The target is a sulfurtransferase TusA family protein from an Elusimicrobiota bacterium.

Target sequence: MPEREKLDLGGVPCPANSARALLKLEMLDDGDELEVLLDDGEPAKNVPAAMSEAGHELVSSSRKGPGWVMVFRKSS

Starting binder sequence: GDSDEEEMMRAIVPLVKKVVQIIKRELKEKDRDPKELKRDARRKIKKLIENNEELPDEEVKEELYEVFMELIDEVFDENN

In silico complex, binder last:
């Protein structure tokens, strides 16, 4: 069954936020999901771009206060 | 600029995939001491970063090194 882990990247600047998110998701099994809390602005643009470049799926994206909650699924 | 950010992301993605491959390979070594596996993973990942010609500067490499070491600590220290 797919599992969903959580990662809070609030206050984490680029490129560390993209690296942390990718590392966490890449360590999961195919089909597992990672819920990421992101600041608005560059993190909300760069983290999903890095995930897409790596071949992973954006499952959902929603505002949470000043930032975002994004869910990614490991697809490669 | 924006293109510089995209180029850095393109370099970071394959680097992260290689780091994960190293860590997963070490984790399959169930017969070995976790402290030795941790040391081997650190050594291999440090070399991978040092030899990377696509990352733009030393500050980015140092920042990524710290991120990768944190993952190693998390992954291998859970078995203590």
């Amino acid at each position: 069954m797919p599992e969903r882990e959580k990662l809070d990247l609030g206050g984490v600047p680029c490129p560390a936020n993209s690296a942390r998110a990718l590392l966490k998701l890449e360590m999961l099994d195919d089909g597992d999901e990672l819920e990421v809390l992101l600041d608005d602005g560059e993190p909300a643009k760069n983290v999903p771009a890095a995930m897409s470049e790596a071949g992973h799926e954006l499952v959902s994206s929603s505002r949470k206060g000043p930032g975002w909650v994004m869910v990614f699924r490991k697809s490669s | 600029g924006d293109s510089d950010e995209e180029e850095m992301m393109r370099a970071i993605v394959p680097l992260v995939k290689k780091v994960v491959q190293i860590i997963k390979r070490e984790l399959k070594e169930k017969d070995r001491d976790p402290k030795e596996l941790k040391r081997d993973a650190r050594r291999k990942i440090k070399k991978l970063i040092e030899n990377n010609e696509e990352l733009p500067d030393e500050e980015v490499k140092e920042e990524l090194y710290e991120v990768f070491m944190e993952l190693i600590d998390e992954v291998f220290d859970e078995n203590n």

Every structure and every effect on binding described here is computed, not measured.

Problem: In the starting binder, our first reference, Met9 and Ile12 sit on helix 1. Met9 rests against the target's Ala50, and Ile12 against its Pro15 and Ala19. What does M9R+I12M do?

Solution: Predicted binding is improved, and this design becomes the reference. Arg9 stretches across the target's Ala49, Ala50 and Glu53, while Met12 meets Ser18 and Ala19. The new side chains may fit this surface more closely, though the round cannot separate their effects.

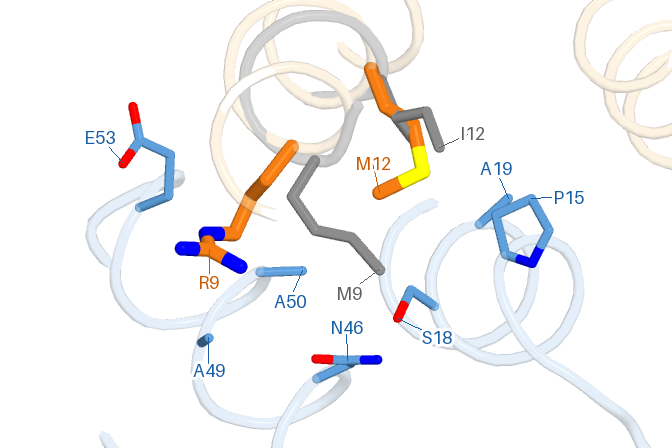
M9R+I12M, with old side chains in gray, new ones in orange, and target residues including Ser18, Ala19, Ala50 and Glu53 in blue. Each close-up shows one of several predicted models, with close polar atoms joined by dashes; the text counts only contacts that most of the models share.

Problem: The binder's Asp2, early in helix 1, forms a salt bridge with target Lys45, while its loop residue Pro56 has no lasting contact with the target. How does D2K+P56K fare?

Solution: Predicted binding is essentially unchanged, so the reference stays. Neither lysine engages the target, and binder Val60 picks up a contact with target Pro15. The lost salt bridge may be worth little, as is common for exposed charges near a chain end.

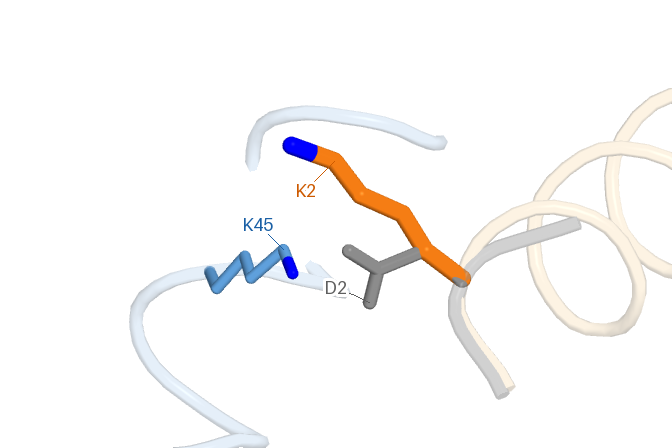
D2K shown with target Lys45.

Problem: Binder Arg9 lies along the target's Ala49, Ala50 and Glu53, whereas the binder's Ile49 (helix 2) and Ile72 (helix 3) are outside the interface. What follows from R9P+I49M+I72A?

Solution: The calculation finds little difference, and the mutations are not kept. Pro9 touches the same target residues as arginine. Proline usually strains a helix, so its tolerance here suggests that the modelled interface asks for little specific chemistry at this position.

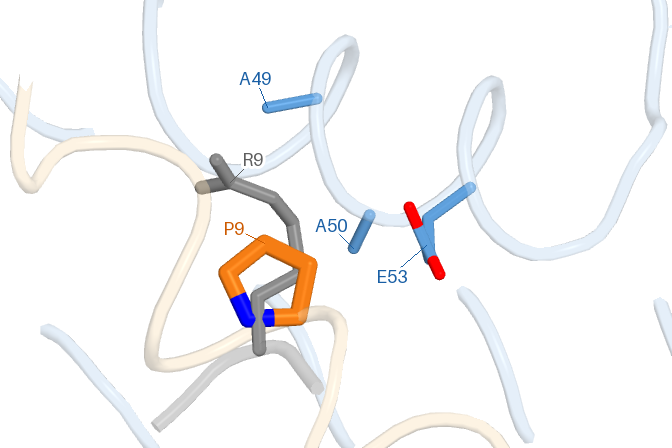
R9P beside target Ala49, Ala50 and Glu53.

Problem: The binder's Lys24, on helix 1, hydrogen-bonds to the backbone of target Glu26 and leans on Met27, though it is near the target's positive Lys74. On binder helix 3, Glu63 grazes target Cys14 and Pro15, and Val67 contacts target Ala16, Ala19 and Arg20. What happens with K24I+E63G+V67L?

Solution: This design comes out far behind in the prediction and is dropped. Ile24 and Gly63 have no hold on the target, and Leu67 trades target Ala16 for Leu23. Losing the hydrogen bond may be costly, and glycine may loosen helix 3, but no single mutation can be blamed.

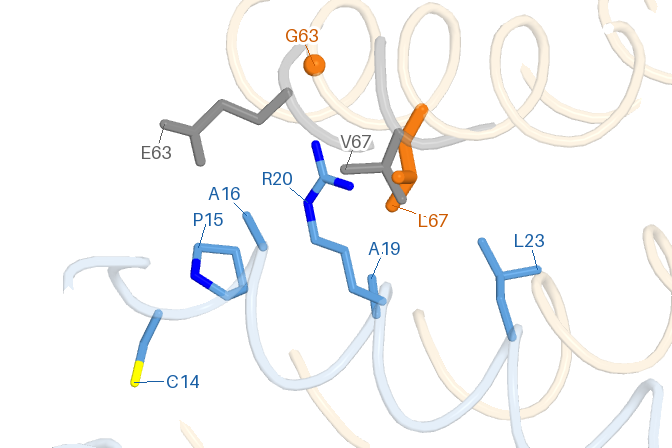
E63G+V67L with target Cys14, Pro15, Ala16, Ala19, Arg20 and Leu23.

Problem: Binder Met12 sits against the target's Ser18 and Ala19, and binder Glu63 only skims Cys14 and Pro15. Where does M12G+E63K land?

Solution: It is expected to be a weaker binder, so the reference holds. Gly12 loses touch with the target and Lys63 merely brushes Pro15, while binder Met8 now reaches target Ala19. Removing the side chain at position 12 probably leaves a gap that this shift cannot fully repair.

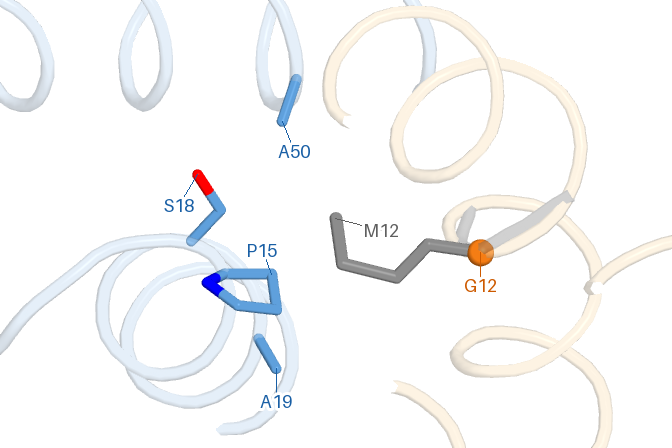
M12G facing target Pro15, Ser18, Ala19 and Ala50.

Problem: Along binder helix 1, Met12 covers target Ser18 and Ala19, and Val20 meets target Glu26 and Met27. What is the effect of M12I+V20Y?

Solution: The pair is strongly disfavored by the calculation and is discarded. Ile12 returns to the target's Pro15 and Ala19, and Tyr20 keeps valine's partners. Binder Val16 gains target Ala19, but other binder residues let go: Arg9 of Glu53, Val13 of Leu22, and Lys24 of the Glu26 backbone. Such scattered losses suggest that helix 1 sits differently, perhaps wedged by the bulky tyrosine, although isoleucine may contribute too.

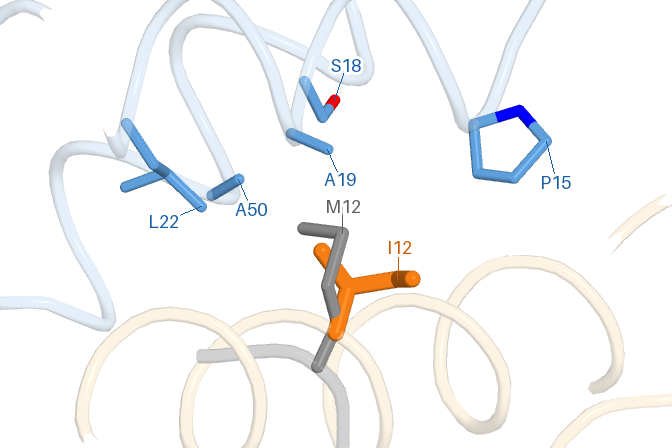
M12I among target Pro15, Ser18, Ala19, Leu22 and Ala50.

Problem: On binder helix 1, Arg10 lightly touches target Glu53, and Val19 just reaches target Leu23. On helix 3, Glu70 makes a salt bridge with target Arg20. How does R10K+V19F+E70I compare?

Solution: Predicted binding is sharply reduced, and the reference stands. Lys10 still only grazes the target's Glu53, Phe19 presses against Leu23, and Ile70 gives up Arg20 with nothing in return. Crowding by the new ring or the disengagement of position 70 could be responsible.

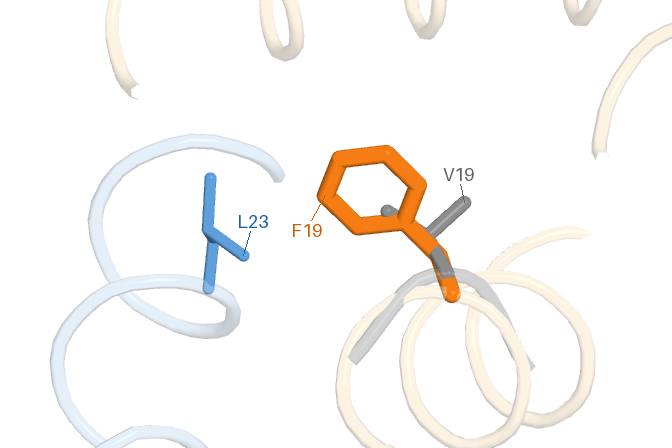
V19F next to target Leu23.

Problem: Binder Glu5 brushes target Asn46. Further along helix 1, Lys17 lies against the target's Glu26 and Ala54, forming a salt bridge with the first and a hydrogen bond to the backbone of the second. What does E5I+K17R bring?

Solution: The mutations are predicted to destabilize the complex and are set aside. Ile5 remains marginal at target Asn46. Arg17 keeps both polar interactions but no longer nestles against target Ala54. Arginine's broader tip may suit this site less well than lysine's, though the mutation at position 5 could also matter.

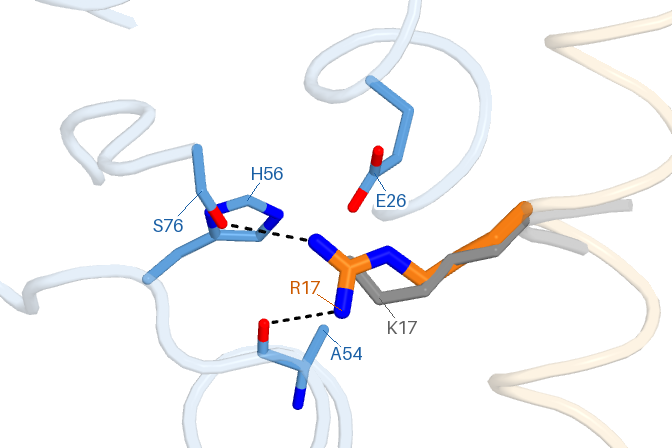
K17R with target Glu26, Ala54, His56 and Ser76.

Problem: Phe68 and Leu71, on binder helix 3, both contact the target's Leu23. How does the prediction respond to F68M+L71A?

Solution: It stays about level, and the reference is retained. Met68 and Ala71 both still reach target Leu23, which suggests that smaller nonpolar side chains can cover this part of the hydrophobic patch adequately.

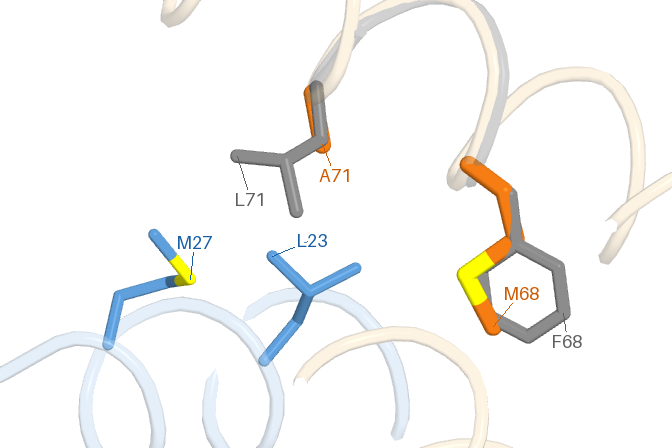
F68M+L71A near target Leu23 and Met27.

Problem: Binder Arg9 spans the target's Ala49, Ala50 and Glu53, and binder Lys17 links Glu26 and Ala54. What comes of R9M+K17R?

Solution: The design falls behind the reference in the prediction and is not adopted. Met9 shifts to the target's Ser18, Asn46 and Ala50, while Arg17 preserves all of lysine's interactions. The contacts offer no clear explanation, but K17R has now appeared in two disfavored designs, hinting that a matching charge is not enough.

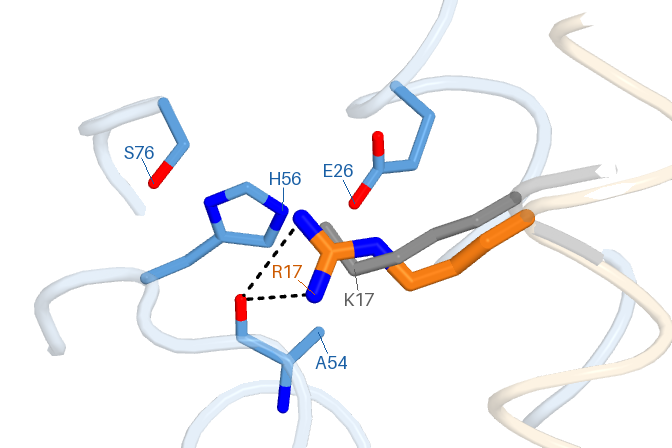
K17R set against target Glu26, Ala54, His56 and Ser76.

Problem: In the binder, Arg10 skims target Glu53, Met12 rests on target Ser18 and Ala19, and Glu63 grazes target Cys14 and Pro15. What about R10H+M12L+E63R?

Solution: Predicted binding is about the same, so nothing is carried forward. His10 hydrogen-bonds to target Glu53, which also gains a salt bridge from binder Arg9. Leu12 keeps methionine's partners and adds target Leu22 as binder Val13 loses it, and Arg63 stays clear of the target. Leucine looks like a workable substitute for methionine, plausibly because it is similar in size and also nonpolar.

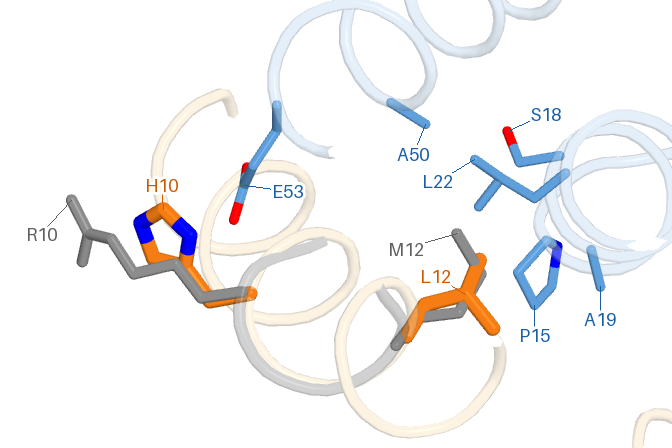
R10H+M12L with target residues including Ser18, Ala19, Leu22 and Glu53.

Problem: Binder Arg9 contacts the target's Ala49, Ala50 and Glu53, while binder Ile49 lies off the interface. How does R9M+I49M turn out?

Solution: The calculation has no real preference, and the reference remains. Met9 covers the same residues as arginine, Met49 stays off the interface, and binder Val67 loses target Ala19. Arginine thus seems dispensable at position 9. By inference, I12M is the likelier source of the first round's gain, and K17R of the loss with R9M+K17R.

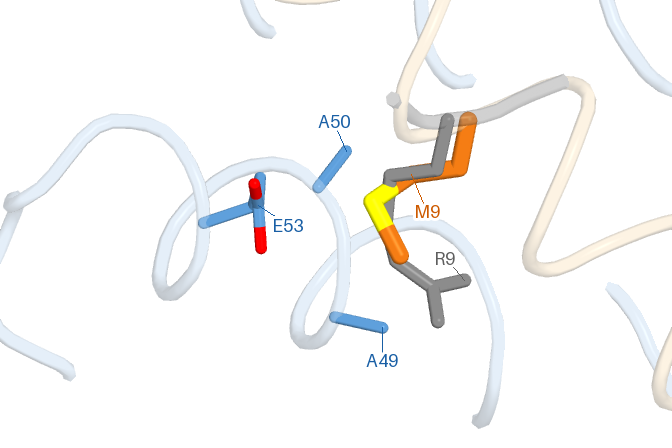
R9M alongside target Ala49, Ala50 and Glu53.

Problem: Binder Met12 fits against target Ser18 and Ala19, and binder Glu63 hovers by Cys14 and Pro15. What do the tyrosines of M12Y+E63Y do?

Solution: The calculation disfavors them, leaving the reference in place. Tyr12 contacts target Ala50 in place of Ser18 and Ala19, and Tyr63 finds no stable partner. Binder Arg9 also loses target Glu53, and binder Val67 loses target Ala16 and Ala19. A ring at position 12 may be too large to let both helices lie close to the target.

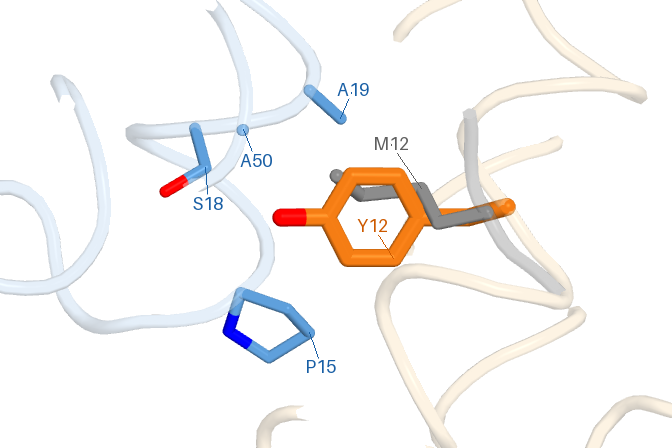
M12Y with target Pro15, Ser18, Ala19 and Ala50.

Problem: Binder Arg10 makes only glancing contact with target Glu53, and binder Glu70 pairs with the positive charge of target Arg20. What is the result of R10K+E70W?

Solution: This design is expected to be a stronger binder and becomes the reference. Lys10 forms a salt bridge with target Glu53, and Trp70 lies against the target's Leu7, Arg20 and Lys24. A broad ring can cover the hydrocarbon stems of arginine and lysine, which may more than repay glutamate's lost salt bridge, something isoleucine did not offer. Either mutation, or both, could supply the gain.

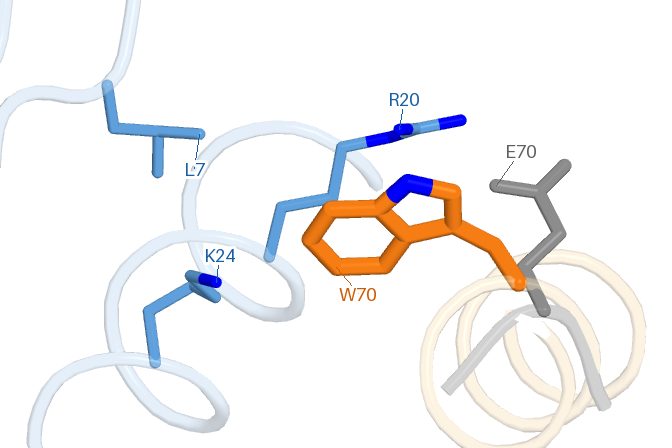
E70W with target Leu7, Arg20 and Lys24.

Problem: The binder's loop residue Pro56 is off the interface, its Glu63 brushes target Cys14 and Pro15, and its Leu71 now touches target Leu23 and Met27. Where does P56K+E63V+L71F lead?

Solution: It comes out ahead in the prediction, and all three mutations enter the reference. Val63 settles against the target's Pro15 and Ala16, Phe71 keeps leucine's partners, and Lys56 remains unengaged. Meanwhile, binder Val67 loses target Arg20, and binder Trp70 loses target Lys24. Valine plausibly suits a small nonpolar patch that glycine, tyrosine and the charged residues never properly engaged, though the larger Phe71 may help as well.

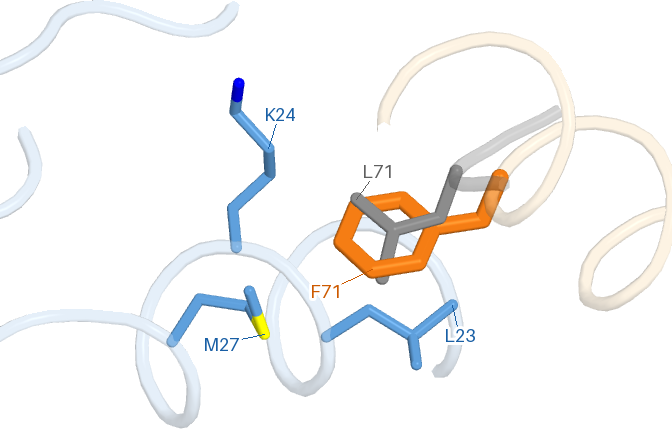
L71F beside target Leu23, Lys24 and Met27.

Problem: In the binder, Arg9 lies on target Ala49, Ala50 and Glu53, Trp70 on target Arg20, and Phe71 on target Leu23 and Met27. How does R9M+W70T+F71L perform?

Solution: Predicted binding is reduced, and the reference is kept. Met9 and Leu71 retain the old partners, but Thr70 loses touch with the target. Elsewhere, the binder's Val13, Val60 and Val67 gain contacts, while its Glu5 and Val20 lose some. Since positions 9 and 71 have tolerated substitution before, removing the tryptophan is the likeliest cause.

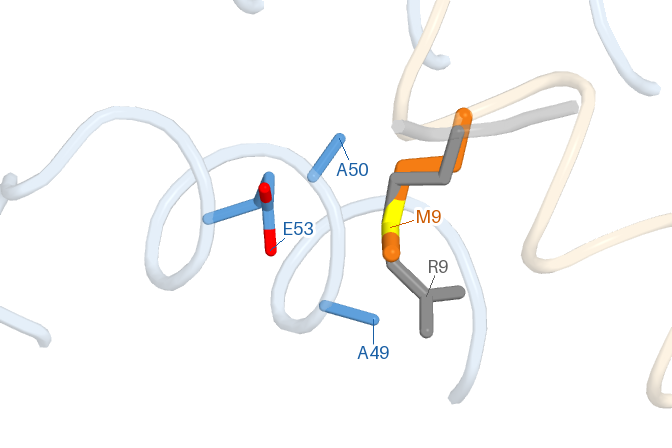
R9M facing target Ala49, Ala50 and Glu53.

Problem: The binder's own Arg25 and Glu26, on helix 1, have no persistent contact with the target. What does R25E+E26A do to the complex?

Solution: Its predicted stability is effectively unchanged, and the pair is not kept. Neither Glu25 nor Ala26 engages the target, so charge at these binder positions probably has little bearing on the interface.

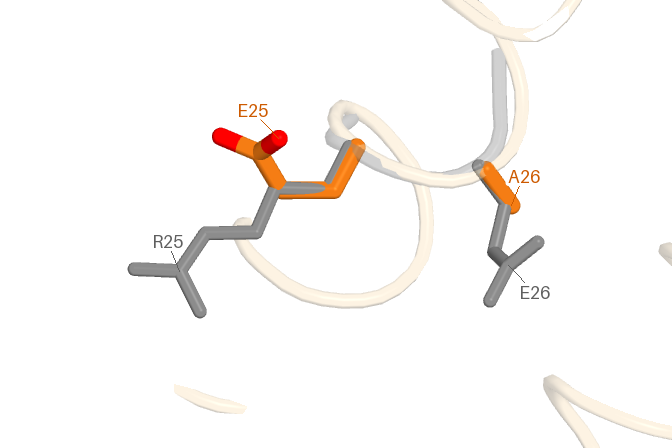
R25E+E26A on the binder, with no target residue near enough to be drawn.

Problem: On binder helix 1, Met8 rests on target Pro15, Lys10 forms a salt bridge with target Glu53, and Leu27 just reaches target Met27. How does M8Q+K10R+L27W fare?

Solution: The calculation predicts a weaker binder, so the reference stays. Gln8 and Trp27 make no lasting target contact, and Arg10 only grazes Glu53. Binder Glu5 leaves target Asn46 and sits near the like-charged Glu42, while binder Val67 regains target Arg20. Uncovering Pro15 and breaking the salt bridge are both plausible costs.

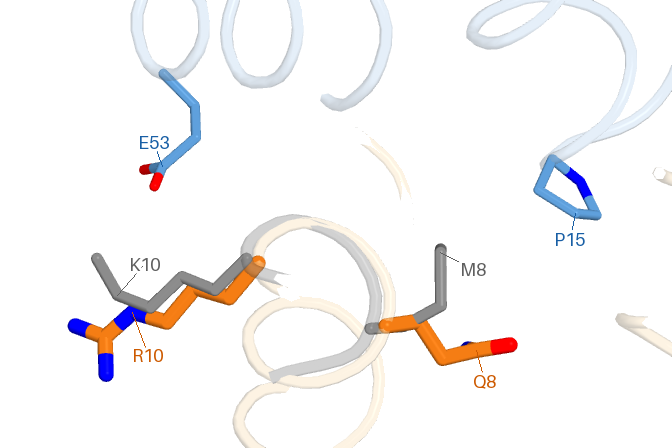
M8Q+K10R with target Pro15 and Glu53.

The best design overall carries M9R+R10K+I12M+P56K+E63V+E70W+L71F. It comes out far ahead of the starting binder in the prediction, and its interface is modelled with confidence.

Final binder sequence: GDSDEEEMRKAMVPLVKKVVQIIKRELKEKDRDPKELKRDARRKIKKLIENNEELKDEEVKEVLYEVFMWFIDEVFDENN

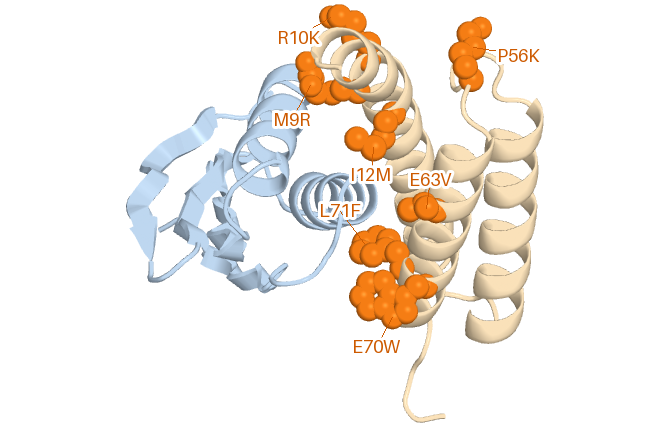
The whole final complex, with the target in pale blue, the binder in pale orange, and side chains that differ from the start as orange spheres.

For this target, the predictions favor a binder that lays helices 1 and 3 over a largely nonpolar surface formed by the target's Pro15, Ala16, Ala19, Leu22, Leu23, Met27, Ala50 and Ala54. Binder helix 1 supplies Met8, Met12, Val13, Val16, Val20 and Ile23. Position 12 appears to need a medium-sized nonpolar side chain such as methionine or leucine, while position 9 is permissive. Lysines are favored around this core: binder Lys10 pairs with target Glu53, binder Lys17 with target Glu26 and the Ala54 backbone, and binder Lys24 with the backbone of target Glu26.

On binder helix 3, the favored combination has valine at 63 against target Pro15 and Ala16, valine at 67 beside it, and tryptophan at 70 over target Arg20. Positions 68 and 71 cover target Leu23 with nonpolar side chains, both phenylalanine in the best design, although smaller ones are tolerated.

The disfavored designs suggest avoiding glycine or tyrosine at binder position 12, aromatic rings at 19 and 20, arginine at 17, and substitutions that give up target contact at 8, 24 or 70. Each of these preferences is an inference from mutations made in combination.